# A nanobody against an ABM domain-containing protein

The target, an ABM domain-containing protein from Sphingomonadales: MAFSFLSRFRIKGECEDEFLALAREMEVLAQQEPGTLHYKFFRLAEPGMFAVHESFVDQQADEAHMAYAHNRPLIARIVDCMDGAYERELLFDLEPHPKG

The starting nanobody, numbered sequentially along its chain: QVQLVESGGGLVQAGGSLRLSCAASGRTSSLNAMGWFRQAQGKEREFVATIDLRYGKPYYTNSVKGRFTISRDDATNTVYLQMNSLKPEDTAIYYCAAIKEEIVLSPDSEEDYDYWGQGTQVTVSS

This is the structural model for those sequences.
Amino acid sequence: MAFSFLSRFRIKGECEDEFLALAREMEVLAQQEPGTLHYKFFRLAEPGMFAVHESFVDQQADEAHMAYAHNRPLIARIVDCMDGAYERELLFDLEPHPKG
Amino acid sequence: QVQLVESGGGLVQAGGSLRLSCAASGRTSSLNAMGWFRQAQGKEREFVATIDLRYGKPYYTNSVKGRFTISRDDATNTVYLQMNSLKPEDTAIYYCAAIKEEIVLSPDSEEDYDYWGQGTQVTVSS
Repeated sequence: MAFSFLSRFRIKGECEDEFLALAREMEVLAQQEPGTLHYKFFRLAEPGMFAVHESFVDQQADEAHMAYAHNRPLIARIVDCMDGAYERELLFDLEPHPKG
Repeated sequence: QVQLVESGGGLVQAGGSLRLSCAASGRTSSLNAMGWFRQAQGKEREFVATIDLRYGKPYYTNSVKGRFTISRDDATNTVYLQMNSLKPEDTAIYYCAAIKEEIVLSPDSEEDYDYWGQGTQVTVSS
């Protein structure tokens, strides 16, 4: 089972261009990470609201993602761009259909 | 399976400082945030401060901003509340609380906190 979650947050208006550049850079770096299955940012329908879907092979892969030296300053800057708290929801794969 | 133990409470004069500690033990890898609530005699428990454990982002109730600082020590799974410029209205039982990762983070929402300590008394005399 993958370790997956969706985070939703608001970005400060003055930071939006910087956030978009940081988000694109994070997506490129995540493609090179062993154990990172999905990493993608989204704009939500409400203006100023964004999300990121993150999926890792396991919880240790998430810890490795957070520990990479090139990720740490980018993540810190993205968090600084946030206006208020973020909401995080764990995602679980649907169970296989019953046999029969 | 997560235990939270507060320490550092006590009696202090107005204008003074205290540092509260909350040590987490057990299956702490599932925690999303740790923070502090307080309950004064005859009042409902209220949010004070929380720090998210993934990014280290702190959140404060307005009445403590600039006076209280929440911080963490990842090596020891301990969260601290440095309380400066204390006022008599800060007198309360202070509870450590923690949020599990599968819950939406609403730092000021008591019902989102899954684990609670037993509380430590802080008394600020005039």

All structures and binding effects here are computed predictions, not measurements.

## The CDR loops against the target's strands and helices

What is the binding outcome of changing the binder's valine 104 to aspartate and leucine 105 to tyrosine? A predicted reduction. In the starting design, these CDR3 residues rest against target Glu87 and Tyr86, respectively. The mutant cannot be placed reliably on the target, so contacts cannot show which change is responsible. The starting design remains the parent, the best design so far, from which the next mutant is made.

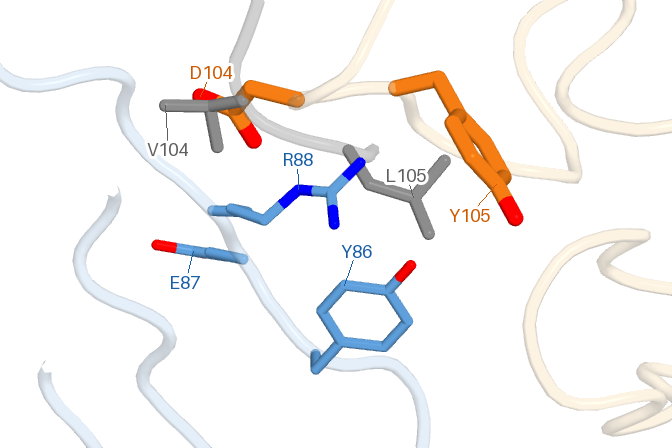
Valine 104 to aspartate and leucine 105 to tyrosine near target Tyr86, Glu87 and Arg88, with old side chains gray, new ones orange and target residues blue. Here and below, any dashes link polar atoms that lie close in one sampled model; the discussion ignores those that don't recur across predictions.

Is the mutant with aspartate 52 to glutamate and tyrosine 59 to aspartate a poorer binder than the parent? Yes, it is predicted to be poorer. In the parent's CDR2, Asp52 lies against target Tyr86, and Tyr59 against target Ala85. The mutant has no dependable bound structure. The longer glutamate may fit badly, or the extra negative charge may be unwelcome near the target's acidic residues.

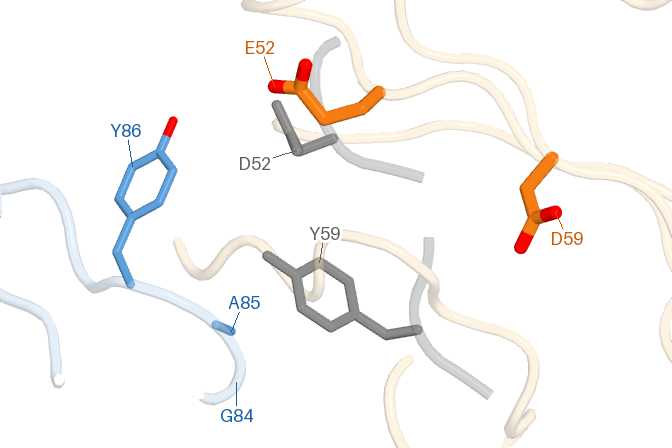
Aspartate 52 to glutamate and tyrosine 59 to aspartate, beside target Gly84, Ala85 and Tyr86.

How would binding shift if the binder took on arginine 54 to histidine and isoleucine 103 to asparagine? It is predicted to weaken greatly. The parent's Arg54 forms salt bridges with target Glu54 and Asp62 and presses on target Phe5 and Met66, while its Ile103 only grazes target Arg88. Histidine is shorter and mostly neutral, so lost salt bridges are a plausible cause, though the mutant's placement is uncertain.

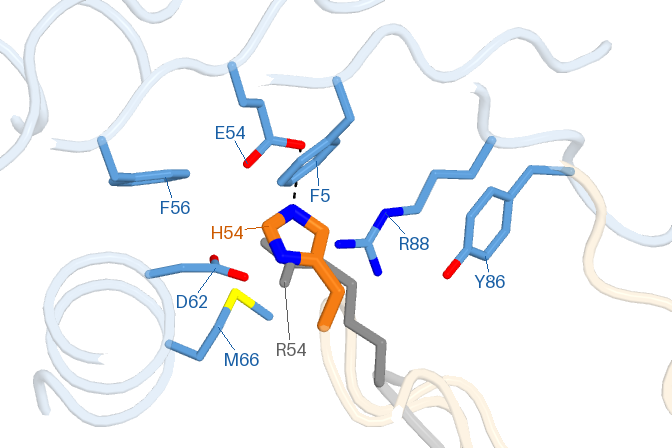
Arginine 54 to histidine, among target residues including Phe5, Glu54, Asp62 and Met66.

If isoleucine 103 to glycine and leucine 105 to tyrosine were adopted, would they be worth keeping? Yes, predicted binding improves greatly, and this mutant becomes the parent. Binder Tyr105 keeps leucine's contact with target Tyr86 and adds both packing and a backbone-to-backbone hydrogen bond with target Arg88, which position 103 still only brushes. Target Glu87 loses its packing with binder Val104 but gains a hydrogen bond from binder Ser106.

Glycine's flexibility may let the loop settle along the target's strand. Tyr105 also appears in the unsuccessful first mutant, so the accompanying change evidently matters.

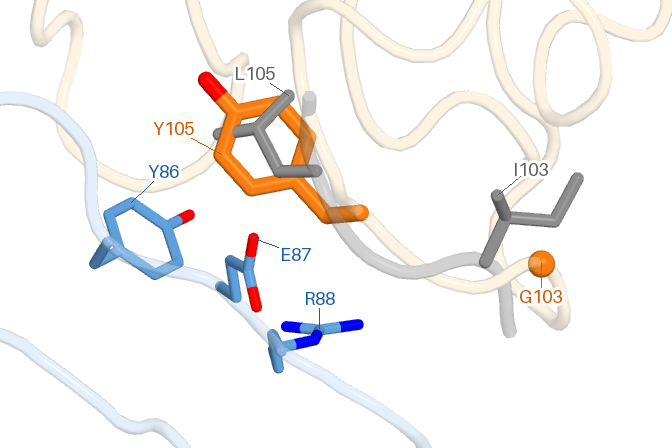
Isoleucine 103 to glycine and leucine 105 to tyrosine, beside target Tyr86, Glu87 and Arg88.

Is complex formation favored or disfavored by tyrosine 59 to glycine with valine 104 to aspartate? Favored, in the prediction, and both changes join the parent. Binder Gly59 gives up tyrosine's packing on target Gly84 and Ala85, while binder Lys57 gains contact with that Gly84 and a hydrogen bond to the backbone of target Met82. Where valine made little contact, binder Asp104 hydrogen-bonds to the backbone of target Leu90 and lies against target Glu89, despite their like charges.

Binder Glu101 trades its salt bridge with target Arg88 for a backbone hydrogen bond, and the binder's newly gained Tyr105 packing and Ser106 bond disappear. The added bonds may outweigh these losses. Both changes from the first mutant are now present, which suggests that their value depends on their surroundings.

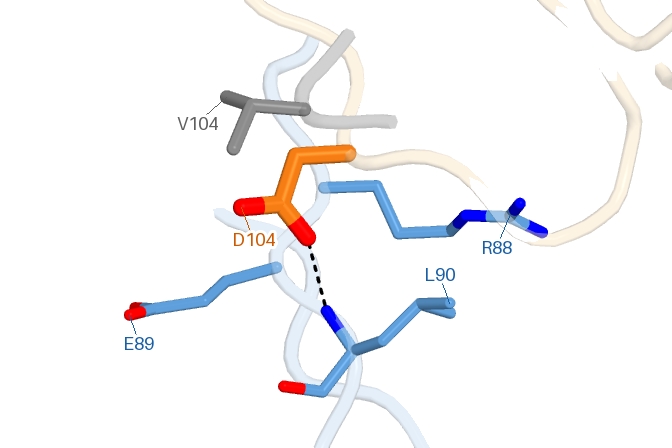
Valine 104 to aspartate, beside target Arg88, Glu89 and Leu90.

## The helical patch and the strand beside it

What would you expect from tyrosine 55 to glycine with aspartate 104 to alanine? Expect much weaker binding. The parent's Tyr55 sits against target Met66, Ile75, Val79 and Tyr86, a largely hydrophobic patch that glycine cannot cover. Alanine, meanwhile, has no side-chain group for hydrogen bonding. No trustworthy complex emerges, and either loss could contribute.

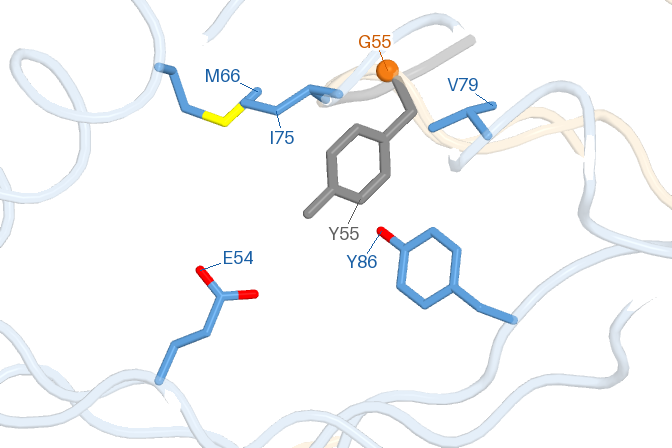
Tyrosine 55 to glycine, overlaid on the parent's pose near target Met66, Ile75, Val79 and Tyr86.

What is the binding outcome of lysine 57 to tryptophan with glutamate 102 to leucine? A large predicted reduction. The parent's Lys57 lies along target Val79, Met82 and Gly84 and hydrogen-bonds to the backbones of the first two, whereas its Glu102 scarcely meets target Leu90. A bulky indole probably cannot reproduce the bonds of a flexible amine, although the mutant's binding position is unresolved.

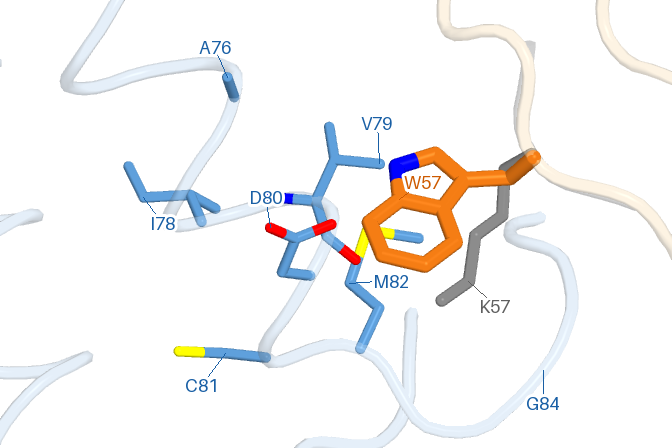
Lysine 57 to tryptophan, overlaid on the parent's pose near target Val79, Met82 and Gly84.

Is the mutant with glutamate 101 to glutamine and aspartate 104 to tyrosine a poorer binder than the parent? Yes, it is computed to be far poorer. The changes remove negative charges near target Asp62 and Glu89, and binder Tyr104 and Ser106 both gain hydrogen bonds to target Glu87. However, the bond to the backbone of target Leu90 vanishes, as does binder Gly103's backbone bond to target Arg88. These bonds may matter more than relieving repulsion.

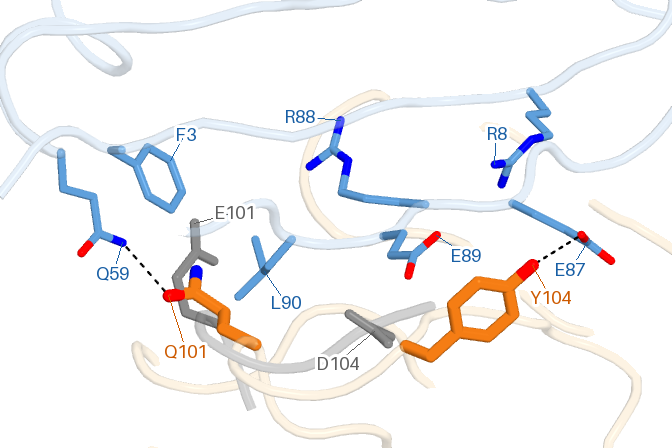
Glutamate 101 to glutamine and aspartate 104 to tyrosine, near target Gln59 and Glu87 through Leu90.

How would binding shift with tyrosine 105 to phenylalanine and proline 107 to alanine? It is predicted to weaken sharply. Binder Phe105 retains the contact with target Tyr86 and the backbone bond with target Arg88, and even adds packing. Binder Ala107 loses proline's contact with target Glu87, and binder Gly103 loses its bond to Arg88. Proline's rigidity or tyrosine's hydroxyl may support the loop's shape, but this pair cannot distinguish them.

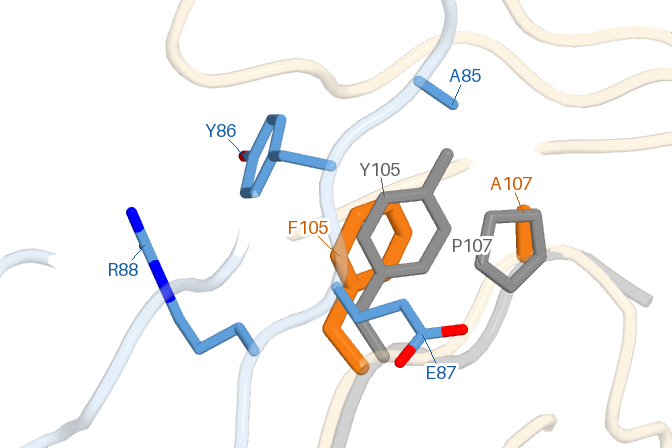
Tyrosine 105 to phenylalanine and proline 107 to alanine, beside target Ala85 through Arg88.

Would arginine 54 to serine and tyrosine 55 to aspartate be worth keeping? No, predicted binding declines steeply. Serine cannot replace the parent's salt bridges to target Glu54 and Asp62, and aspartate would put a charge where the ring covers the hydrophobic patch. Both explanations are inferred from the parent, since the mutant finds no convincing fit.

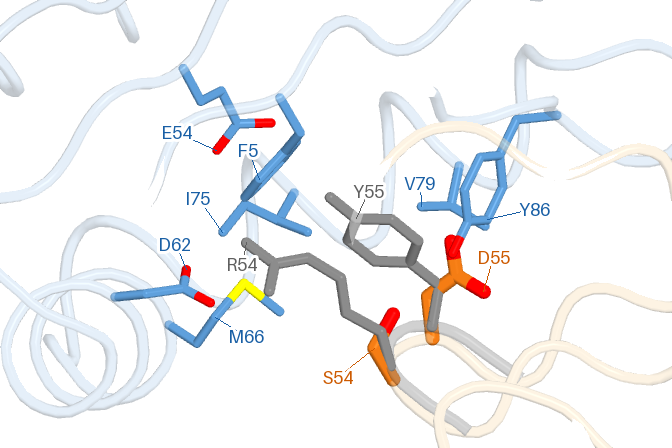
Arginine 54 to serine and tyrosine 55 to aspartate, overlaid on the parent's pose near target Glu54, Asp62, Met66 and Val79.

## The rim and center of the interface

Is complex formation favored or disfavored by glutamate 102 to glycine with aspartate 108 to glycine? Favored, as modelled, and this mutant is the new parent. Binder position 102 only skims target Leu90 before and after. Binder Asp108 sits near the similarly charged target Glu87, whereas Gly108 makes no lasting contact. Target Arg88 gains a hydrogen bond with binder Tyr55 and loses those with the backbones of binder Glu101 and Gly103. Shedding negative charge near an acidic strand may explain the gain.

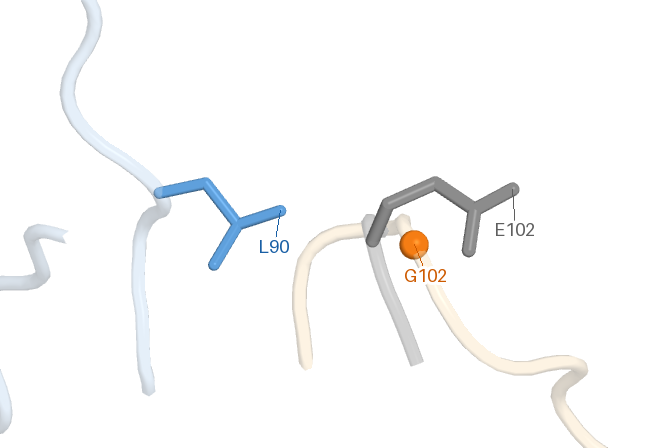
Glutamate 102 to glycine, beside target Leu90.

What would you expect from arginine 54 to serine with tyrosine 55 to asparagine? Expect far weaker binding. The parent's salt bridge to target Asp62 and its cover over the hydrophobic patch both depend on the side chains removed, and the mutant has no well-defined bound position. Neutral asparagine fares poorly, as aspartate does, so charge at binder position 55 cannot explain both results. Losing the arginine, the ring or both could.

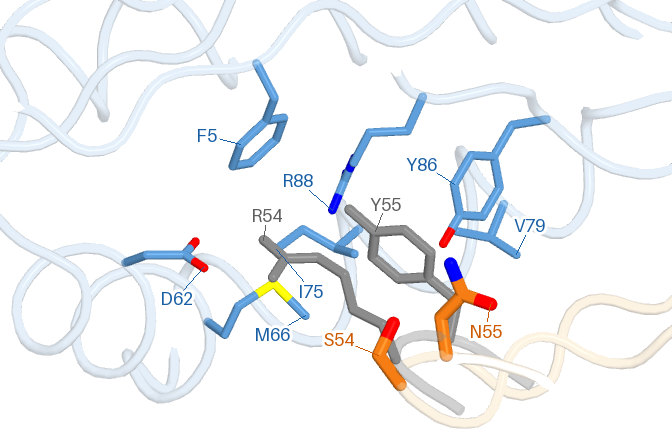
Arginine 54 to serine and tyrosine 55 to asparagine, overlaid on the parent's pose near target Asp62, Met66, Tyr86 and Arg88.

What is the binding outcome of proline 58 to threonine with aspartate 104 to glutamine? A large computed reduction. Binder Gln104 preserves the packing on target Glu89 and the bond to target Leu90, and binder position 58 stays at the fringe of target Gly84 and Ala85. Only binder Tyr55's hydrogen bond to target Arg88 is lost, so the contacts do not readily explain so large a drop.

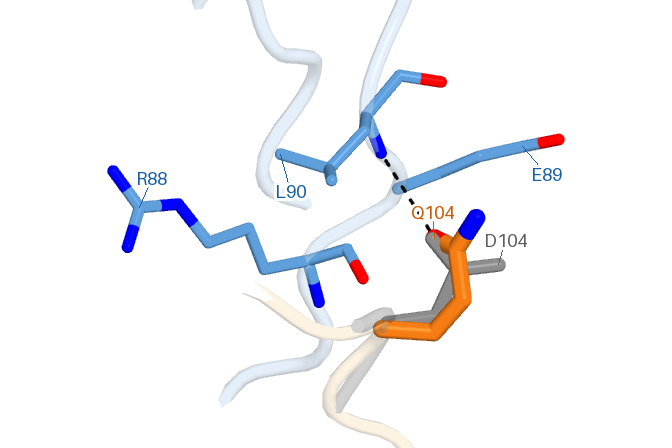
Aspartate 104 to glutamine, beside target Arg88, Glu89 and Leu90.

Is the mutant with leucine 53 to phenylalanine and aspartate 112 to asparagine a poorer binder than the parent? No, it is predicted to be better, and both changes are carried forward. Neither position, in CDR2 and CDR3 respectively, touches the target consistently before or after, and binder Pro107 loses packing on target Ala85. The contacts leave the gain unexplained, though loop shape or overall charge could be involved.

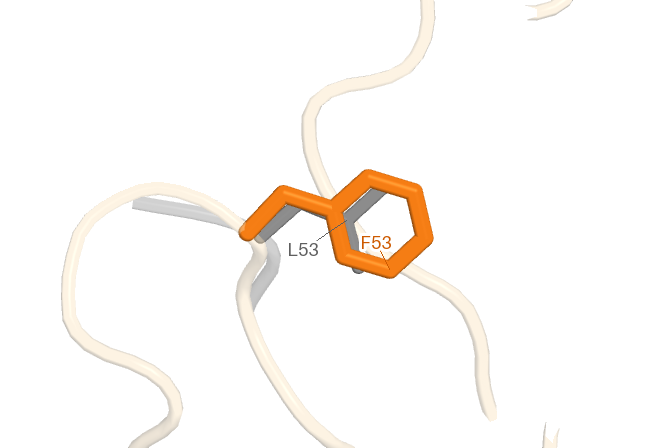
Leucine 53 to phenylalanine, with no target residue near enough to draw.

## CDR3 along target Tyr86 to Leu90

How would binding shift with tyrosine 105 to arginine and serine 106 to glycine? It is expected to weaken greatly. The parent's Tyr105 rests on target Tyr86 and pairs backbones with target Arg88, while its Ser106 again hydrogen-bonds to target Glu87. The mutant's placement is uncertain, but arginine could repel Arg88, and glycine removes serine's hydroxyl.

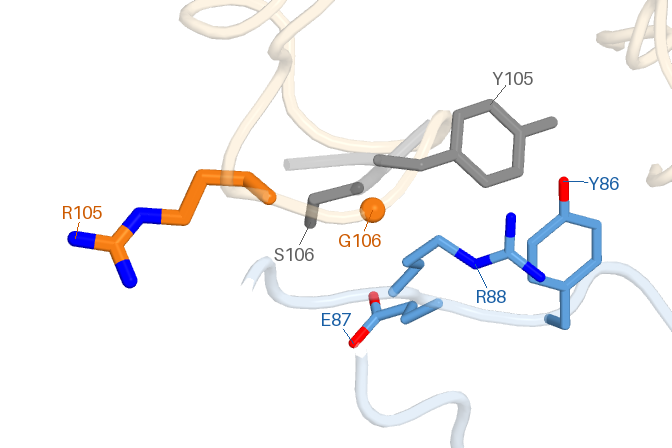
Tyrosine 105 to arginine and serine 106 to glycine, overlaid on the parent's pose near target Tyr86, Glu87 and Arg88.

Would glycine 102 to phenylalanine and serine 106 to glycine be worth keeping? No, modelled binding falls sharply, and no reliable complex is found. This mutant and the previous one both lack binder Ser106, hinting that its bond to target Glu87 matters. Yet a large ring could also crowd the loop where binder Gly102 only brushes target Leu90.

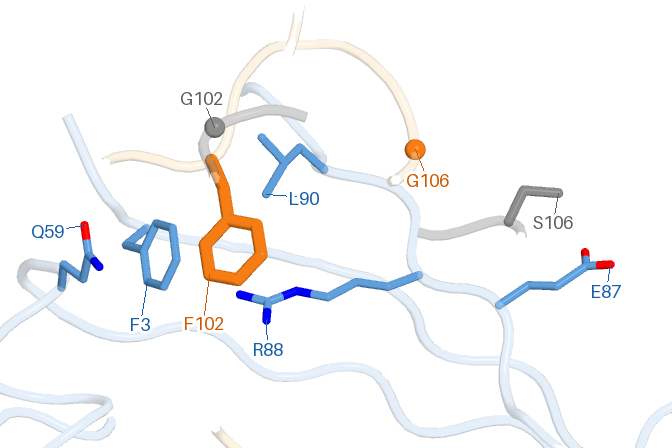
Glycine 102 to phenylalanine and serine 106 to glycine, near target Phe3, Gln59, Glu87, Arg88 and Leu90.

Is complex formation favored or disfavored by aspartate 104 to phenylalanine with tyrosine 105 to leucine? Strongly disfavored, in the prediction. Binder Leu105 keeps the contact with target Tyr86 and the backbone bond with target Arg88, so that bond does not require tyrosine. Binder Phe104 still meets target Glu89 but makes no bond to target Leu90, and binder Tyr55 loses its bond to Arg88. New packing by binder Arg54, Ser106 and Pro107 apparently fails to compensate.

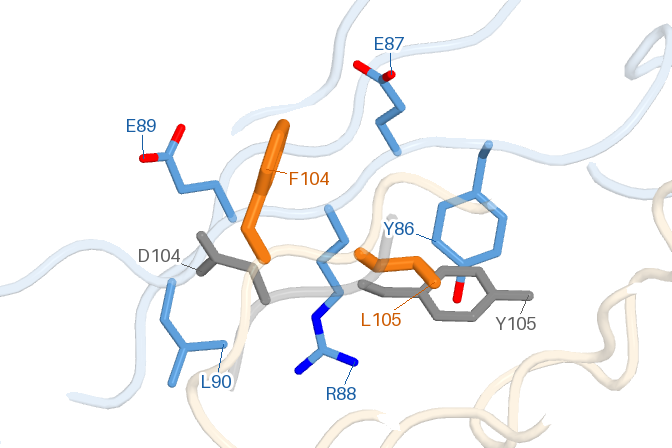
Aspartate 104 to phenylalanine and tyrosine 105 to leucine, beside target Tyr86 through Leu90.

## The whole interface

The best design, predicted to bind far better than the start, carries the new residues Phe53, Gly59, Gly102, Gly103, Asp104, Tyr105, Gly108 and Asn112.

Its sequence: QVQLVESGGGLVQAGGSLRLSCAASGRTSSLNAMGWFRQAQGKEREFVATIDFRYGKPGYTNSVKGRFTISRDDATNTVYLQMNSLKPEDTAIYYCAAIKEGGDYSPGSEENYDYWGQGTQVTVSS

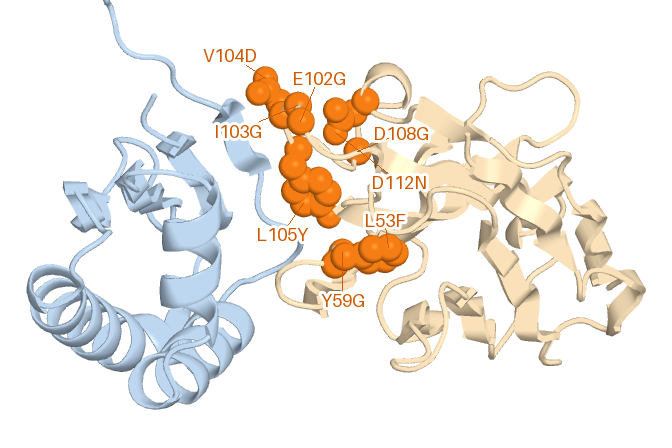
The final complex, with the target pale blue, the binder pale orange and side chains that differ from the start as orange spheres.

In the binder's CDR2, the predictions favor a long, positive Arg54 to reach target Glu54 and Asp62, an aromatic Tyr55 over the hydrophobic patch, and a flexible Lys57 to bond with the backbones of target Val79 and Met82. The binder's short, polar Asp52 adds a hydrogen bond to target Tyr86.

In CDR3, they favor a loop that hydrogen-bonds along the target's strand: Asp104 to target Leu90, Tyr105 to target Arg88 with its ring on target Tyr86, and Ser106 to target Glu87. Around these, the preferred binder keeps Pro107, has glycines at 102, 103 and 108, and carries fewer acidic residues at the rim.

The predictions argue against shrinking binder Arg54 or Tyr55, adding bulk at 57 or 102, or replacing Asp104, Tyr105 or Ser106 in this loop, even to relieve an apparent charge clash. Because every change comes paired with another, these preferences apply most firmly to the combinations tried.